# Designing a nanobody against a DUF2835 protein

The target is a DUF2835 domain-containing protein from Gammaproteobacteria.

Target sequence: MNQIVVDIHIDSEEVLKAYHGAEFVYAQALDGRRIRFPVNILWSFIGHDGIHGRFVITYNDHNKFERVERL

Starting nanobody, numbered sequentially along the chain: QVQLVESGGGLVQAGGSLRLSCAASGSISGINAMGWYRQAPGKERELVAAIFSRGVALYADSVKGRFTISRDNAKNTVYLQMNSLKPEDTAVYYCNFAKFRGSLDTADRIAYWGKGTPVTVSS

Backbone model:
Amino acid sequence: MNQIVVDIHIDSEEVLKAYHGAEFVYAQALDGRRIRFPVNILWSFIGHDGIHGRFVITYNDHNKFERVERL
Amino acid sequence: QVQLVESGGGLVQAGGSLRLSCAASGSISGINAMGWYRQAPGKERELVAAIFSRGVALYADSVKGRFTISRDNAKNTVYLQMNSLKPEDTAVYYCNFAKFRGSLDTADRIAYWGKGTPVTVSS
Repeated sequence: MNQIVVDIHIDSEEVLKAYHGAEFVYAQALDGRRIRFPVNILWSFIGHDGIHGRFVITYNDHNKFERVERL
Repeated sequence: QVQLVESGGGLVQAGGSLRLSCAASGSISGINAMGWYRQAPGKERELVAAIFSRGVALYADSVKGRFTISRDNAKNTVYLQMNSLKPEDTAVYYCNFAKFRGSLDTADRIAYWGKGTPVTVSS
């Protein structure tokens, strides 16, 4: 089981585009790793101003998403 | 199997209002988002509005302030209230329900589509 911590700041217009286009978020983790993931794994954190916060993403050894938590 | 049925479309004068409804038949669970798309003759289908499971609604700039998306979770139904309609809003309107499946390397989503309801706004 693997974890990565990222800061995410996506405004509402970009969230709407990602919903339509199934777009990816490209982020640099606090530990320096770069990660790409579909924006839809953050669906429960969508607010009226978009998606904002520091998140812990948990995934398995086959890069399958397990959960996301806001810090 | 989930089937989506739209209703509420029709002919309306500019400045008028319409309310679209979209209901799912059958048993569904885990729907993350519901949305409305539209496609005018000779144009590509475009997203109009989306509402997420926690109640957050997002809109295309062209409809902000005029359209309101809402959902009734008990009825598995999504609505689009369309006010101050313009001829440019003329299109076939489609509803969409989506489930997201977790994968870091693919945008895994299951989408259910309605067959569309036509809306014509006359000048």

Nothing here is measured in a laboratory: all structures and effects on binding are a model's predictions.

## 1. What happens when the nanobody changes Val56 to Leu and Arg109 to Phe?

By the model, this design is less likely to bind than the start, which remains the current lead. Val56 in CDR2 originally rests against target Ile46, Gly47 and His48, while Arg109 in CDR3 hydrogen-bonds to the backbone of target Tyr19. A Phe side chain cannot make that bond, which may contribute, but the mutant has no reliable placement.

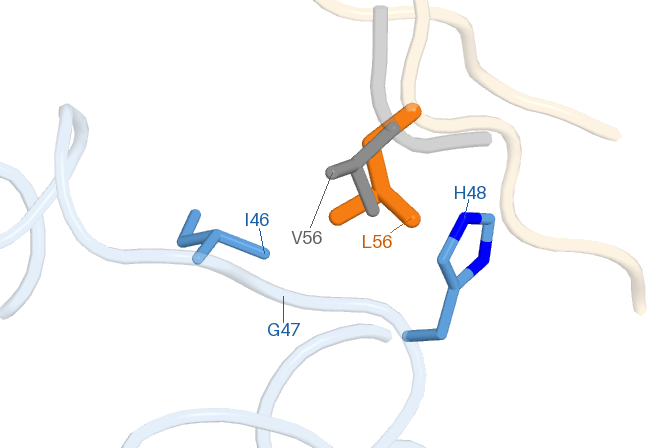
Val56 to Leu, with the old side chain gray, the new one orange, and target Ile46, Gly47 and His48 blue. In every panel, a dashed line is a polar contact in that particular model; a bond that most other predictions lack is treated as absent in the text.

## 2. How do Phe52 to His, Ser53 to Val, Ala57 to Leu and Arg109 to Trp fare?

They are predicted to destabilize the complex greatly, and the new contacts are uncertain. In the current lead's CDR2, Phe52 lies against target Tyr19 and Ile46, whereas Ser53 and Ala57 hardly reach the target. A more polar ring at 52 and the loss of Arg109's bond are plausible costs.

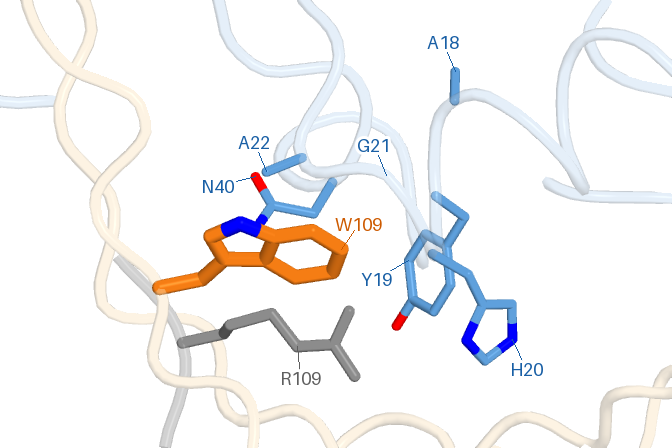
Arg109 to Trp near target Ala18 through Ala22 and Asn40.

## 3. What does Ala33 to Ile do?

Binding becomes less likely, by the model. Ala33 in CDR1 sets its methyl group against target Tyr19. The mutant cannot be placed with confidence, but branched Ile may need more room than this spot offers.

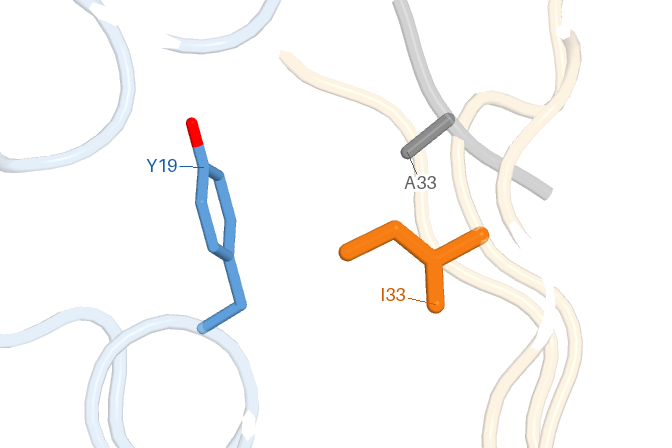
Ala33 to Ile beside target Tyr19.

## 4. What follows from Phe52 to Tyr?

This mutation is predicted to stabilize the complex, and the design becomes the current lead. Tyr keeps the ring's contacts with target Tyr19 and Ile46. Elsewhere, target Tyr19 gains a hydrogen bond with the nanobody's Gly35 backbone and packing from framework Tyr37, while nanobody Leu58 reaches target His48. The added hydroxyl has no evident partner, so the benefit may come from better seating overall.

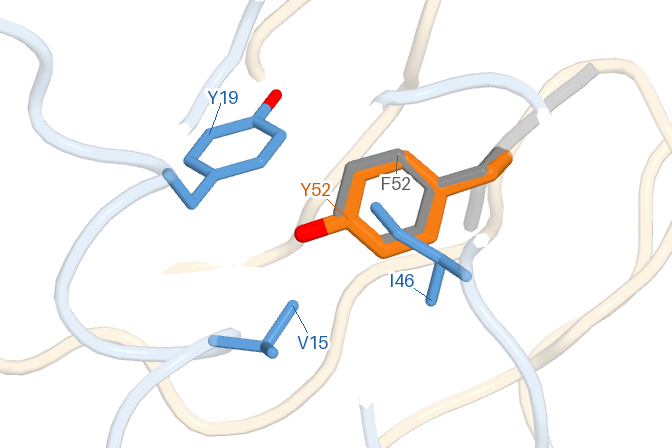
Phe52 to Tyr among target Val15, Tyr19 and Ile46.

## 5. How does Arg109 to Leu compare?

The model makes it less likely to bind than the current lead. Leu touches target His20 and Trp43 but gives up Arg's bond to the backbone of target Tyr19. Nanobody Ala98 and Phe100 also lose contact with that tyrosine. New packing elsewhere apparently cannot compensate, suggesting that position 109 needs a long hydrogen-bond donor.

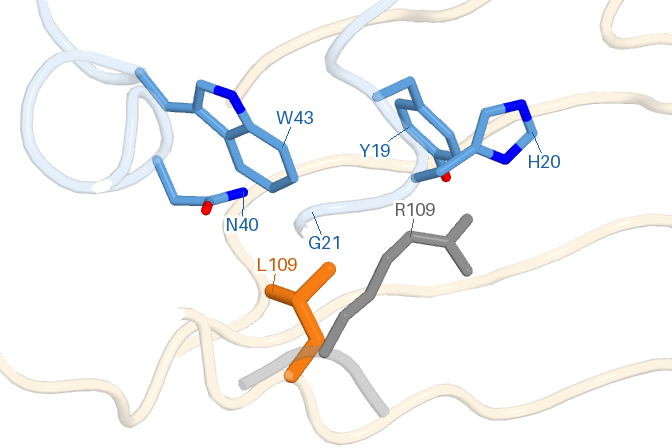
Arg109 to Leu with target Tyr19, His20, Gly21 and Trp43.

## 6. What comes of Ala33 to Trp, Met34 to Ile, Arg54 to Asn and Asn96 to Phe?

A large destabilization is predicted, with no dependable bound structure. In the current lead, Ala33 and CDR3's Asn96 both touch target Tyr19, and Asn96 hydrogen-bonds to it. Two bulky rings could crowd this tyrosine while removing a polar partner, although the other mutations may also matter.

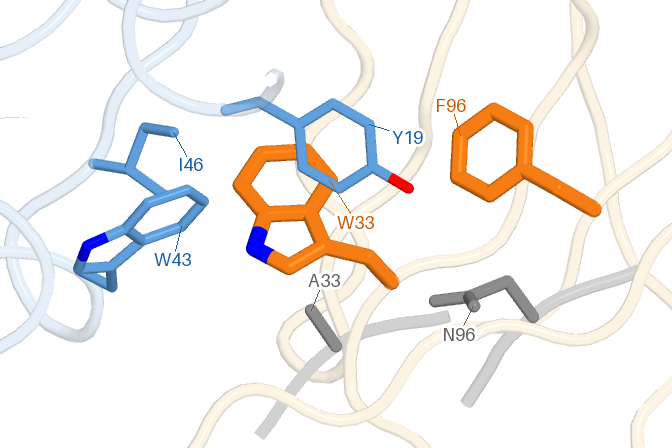
Ala33 to Trp and Asn96 to Phe near target Tyr19, Trp43 and Ile46.

## 7. What about Asn32 to Ser with Leu58 to Thr?

The pair is predicted to destabilize the complex. In CDR1, Ser32 meets target Trp43 as Asn did. In CDR2, Thr58 touches target Leu16 instead of Val15 and His48. Shorter, more polar Thr may cover this patch less well, though its effect is not isolated.

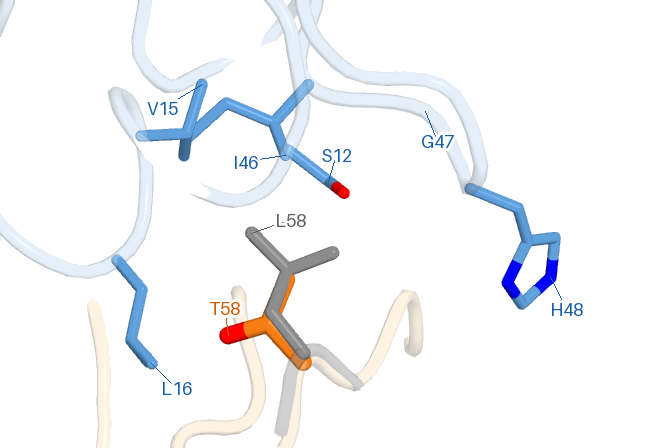
Leu58 to Thr beside target Val15, Leu16 and His48.

## 8. What is the effect of Arg54 to Gln and Gly102 to Leu?

This design is more likely to bind, by the model, and takes over as the current lead. Gln54 in CDR2 hydrogen-bonds to the target backbone at Trp43 and Ile46, replacing Arg's bond at target Ser44. Leu102 in CDR3 presses against target Phe65, which Gly only grazed. The new bonds, the hydrophobic contact or both could account for the gain.

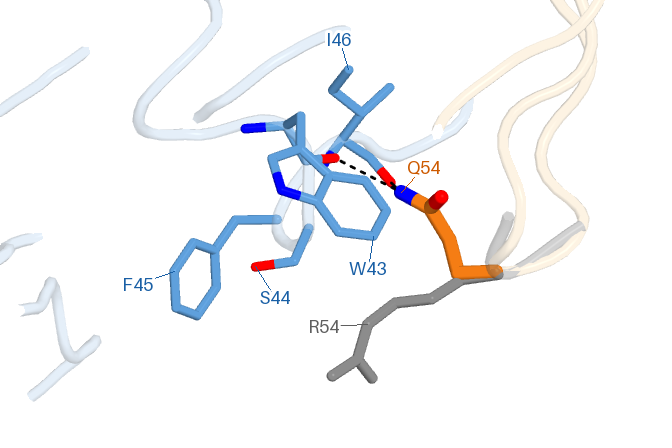
Arg54 to Gln alongside target Trp43 through Ile46.

## 9. How does Ala33 to His fare?

The nanobody becomes far less likely to bind, by the model, and its position on the target is unresolved. A polar ring replaces the methyl next to target Tyr19. As with Ile, crowding is a reasonable inference.

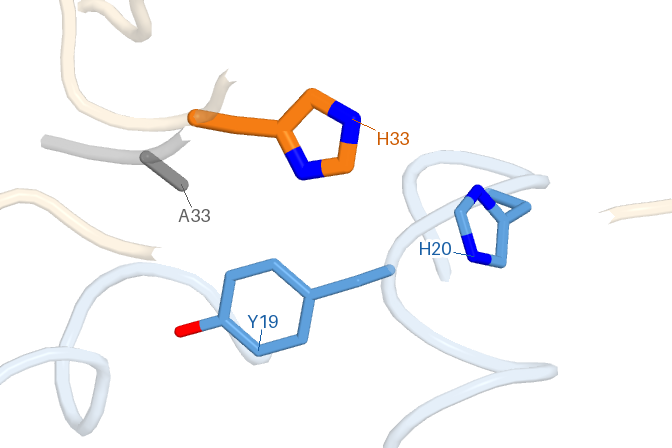
Ala33 to His near target Tyr19 and His20.

## 10. What do Ile31 to Phe, Ala33 to Met, Phe100 to Leu and Ala107 to Pro do?

Together they are predicted to destabilize the complex strongly. Position 31 has no lasting contact either way, and the others keep their partners: Met33 meets target Tyr19, Leu100 target Asn40 and Trp43, and Pro107 target Ala22, Phe24 and Pro38. However, nanobody Asn96 and Ala98 lose their packing against target Tyr19, perhaps because the longer Met displaces it.

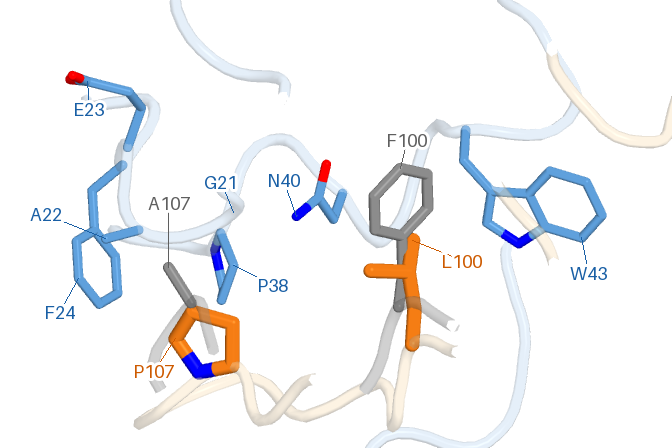
Ala107 to Pro and Phe100 to Leu with target Ala22, Phe24, Pro38, Asn40 and Trp43.

## 11. What happens with Ser53 to Leu?

Predicted stability is about unchanged, so the current lead keeps Ser. Leu lies against target Trp43, which Ser only brushes, showing that an extra hydrophobic contact need not improve a design.

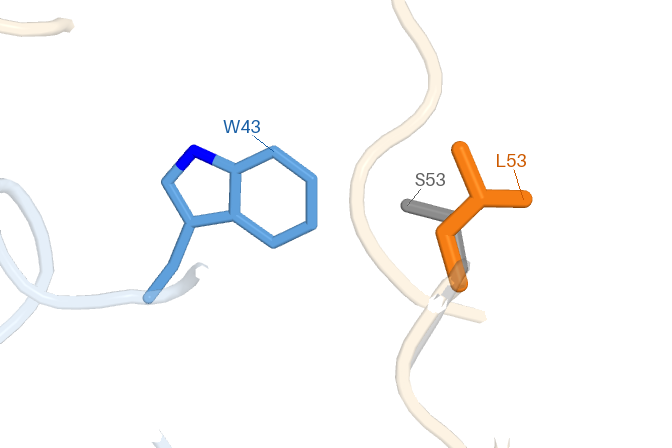
Ser53 to Leu beside target Trp43.

## 12. How do Gly35 to Asp and Val56 to Ile compare with the current lead?

By the model, binding is much less likely. Ile56 retains Val's partners, but Asp35 in CDR1 loses the backbone hydrogen bond to target Tyr19. Nanobody Ala33, Tyr37 and Leu47 also part from that ring. This suggests that a charged side chain at 35 disrupts the tyrosine's pocket, though Ile56 may contribute.

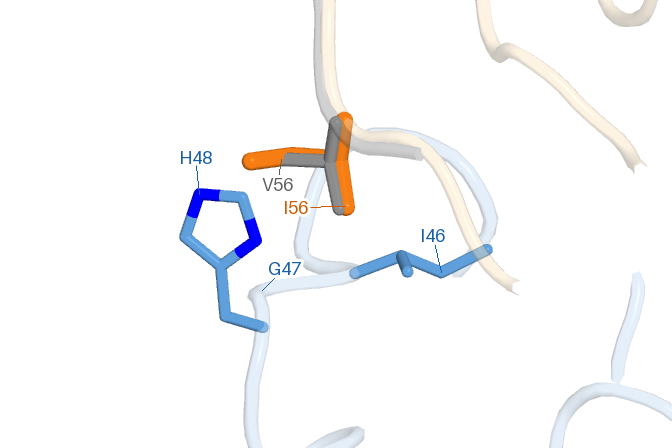
Val56 to Ile with target Ile46, Gly47 and His48.

## 13. What follows from Tyr52 to Arg, Ala98 to Ser, Leu102 to Phe and Leu104 to Arg?

The prediction is a much less stable complex, without a trustworthy arrangement. The current lead's Tyr52 and Ala98 touch target Tyr19, its Leu102 meets target Phe65, and its Leu104 sits against target Ile41, Tyr59 and Phe65. Charged Arg probably suits these largely nonpolar surfaces poorly.

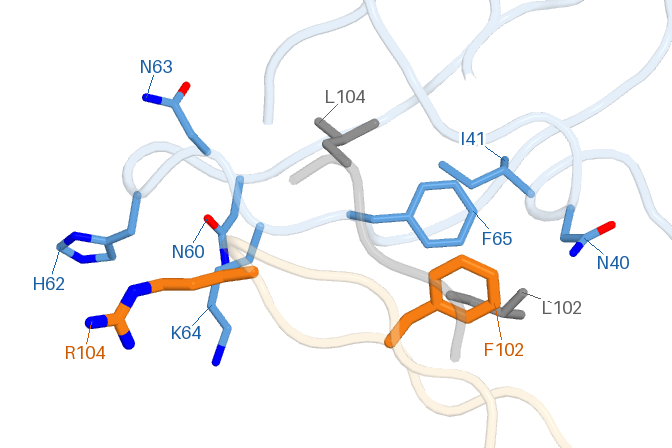
Leu104 to Arg and Leu102 to Phe, overlaid on the earlier design's pose, near target Ile41, Asn63 and Phe65.

## 14. What comes of Ser29 to Phe, Ser53 to Arg, Ala98 to Leu and Thr106 to Ser?

The set is predicted to stabilize the complex, and all four mutations enter the current lead. Arg53 now lies against target Trp43, and Leu98 offers target Tyr19 a larger hydrophobic side chain. Position 29 still lacks a steady contact, and 106 still only skims target Phe24 and Pro38. Positions 53 and 98 therefore seem the likelier contributors, despite lost packing from Leu58 to target His48 and from Arg109 to target His20.

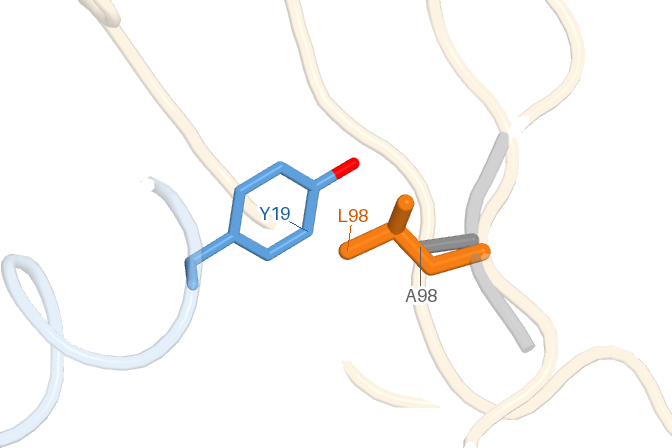
Ala98 to Leu beside target Tyr19.

## 15. What about Arg53 to Ser, Leu98 to Ala, Leu102 to Gly and Asp105 to Gly?

This design is far less likely to bind, by the model. Ser53 scarcely reaches target Trp43, Ala98 only grazes target Tyr19, and Gly102 gives up Leu's packing against target Ile41, Trp43 and Phe65. Gly105 gains backbone hydrogen bonding with target Arg36, but this and other new contacts apparently cannot offset the losses.

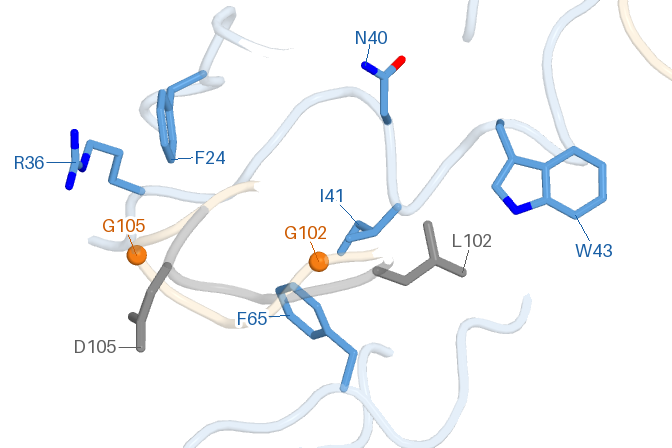
Leu102 to Gly and Asp105 to Gly with target Arg36, Ile41, Trp43 and Phe65.

## 16. How do Asn32 to Val, Leu98 to Thr, Phe100 to Leu and Leu102 to Pro fare?

They are predicted to destabilize the complex severely, leaving the new contacts unknown. In the current lead, Asn32, Phe100 and Leu102 all touch target Trp43, while Leu98 meets target Tyr19. Smaller CDR3 side chains may thin both patches, and Pro could distort the loop.

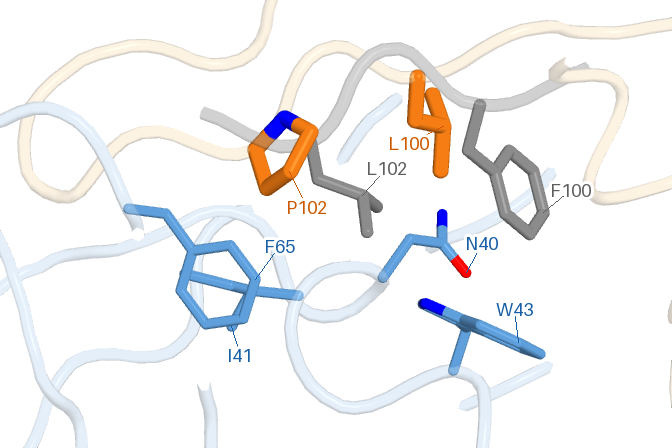
Leu102 to Pro and Phe100 to Leu near target Asn40, Ile41, Trp43 and Phe65.

## 17. What happens with Met34 to Ser, Asn96 to Tyr, Phe100 to Pro and Leu102 to Phe?

The model makes binding much less likely and finds no convincing fit. The mutations remove the Asn96 amide that bonds to target Tyr19 and the Phe100 ring that covers target Asn40 and Trp43. Either loss could matter, as could extra bulk at 102 or a change to Met34, which probably supports the nanobody's core.

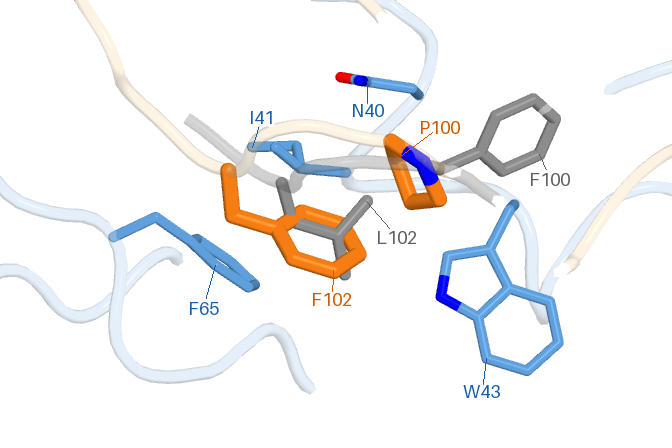
Leu102 to Phe and Phe100 to Pro among target Asn40, Ile41, Trp43 and Phe65.

## What this target wants from a binder

Design 14 is the best overall and, by the model, far more likely to bind than the start, with a confidently predicted interface. It carries Ser29 to Phe, Phe52 to Tyr, Ser53 to Arg, Arg54 to Gln, Ala98 to Leu, Gly102 to Leu and Thr106 to Ser.

Final sequence: QVQLVESGGGLVQAGGSLRLSCAASGSIFGINAMGWYRQAPGKERELVAAIYRQGVALYADSVKGRFTISRDNAKNTVYLQMNSLKPEDTAVYYCNFLKFRLSLDSADRIAYWGKGTPVTVSS

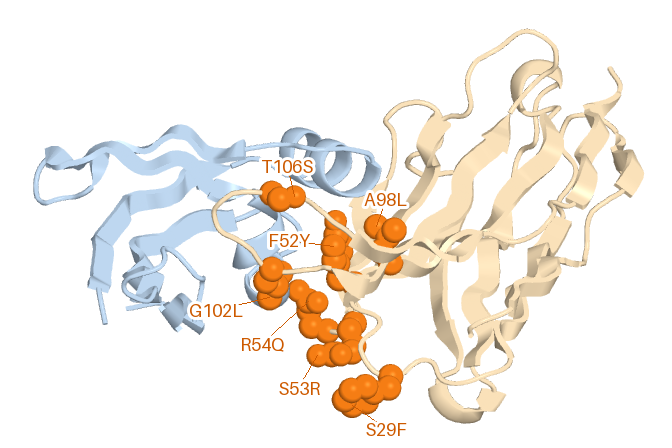
The final complex, with the target pale blue, the nanobody pale orange and side chains that differ from the start as orange spheres.

The predictions favor a snug pocket for target Tyr19: small Ala33 and Gly35, hydrogen-bonding Asn96, and walls of Tyr37, Leu47 and Leu98. Single mutations support Ala at 33, Tyr over Phe at 52, and backbone-binding Arg over Leu at 109.

The other preferences are inferred from grouped mutations. They point to Asn32, Arg53 and aromatic Phe100 around target Trp43, Gln54 bonding to the nearby backbone, and Leu102 and Leu104 covering the hydrophobic patch at target Phe65. The predictions discourage bulk at 33 or 96, charge at 35, 52 or 104, and trimming the CDR3 side chains that pack against the target.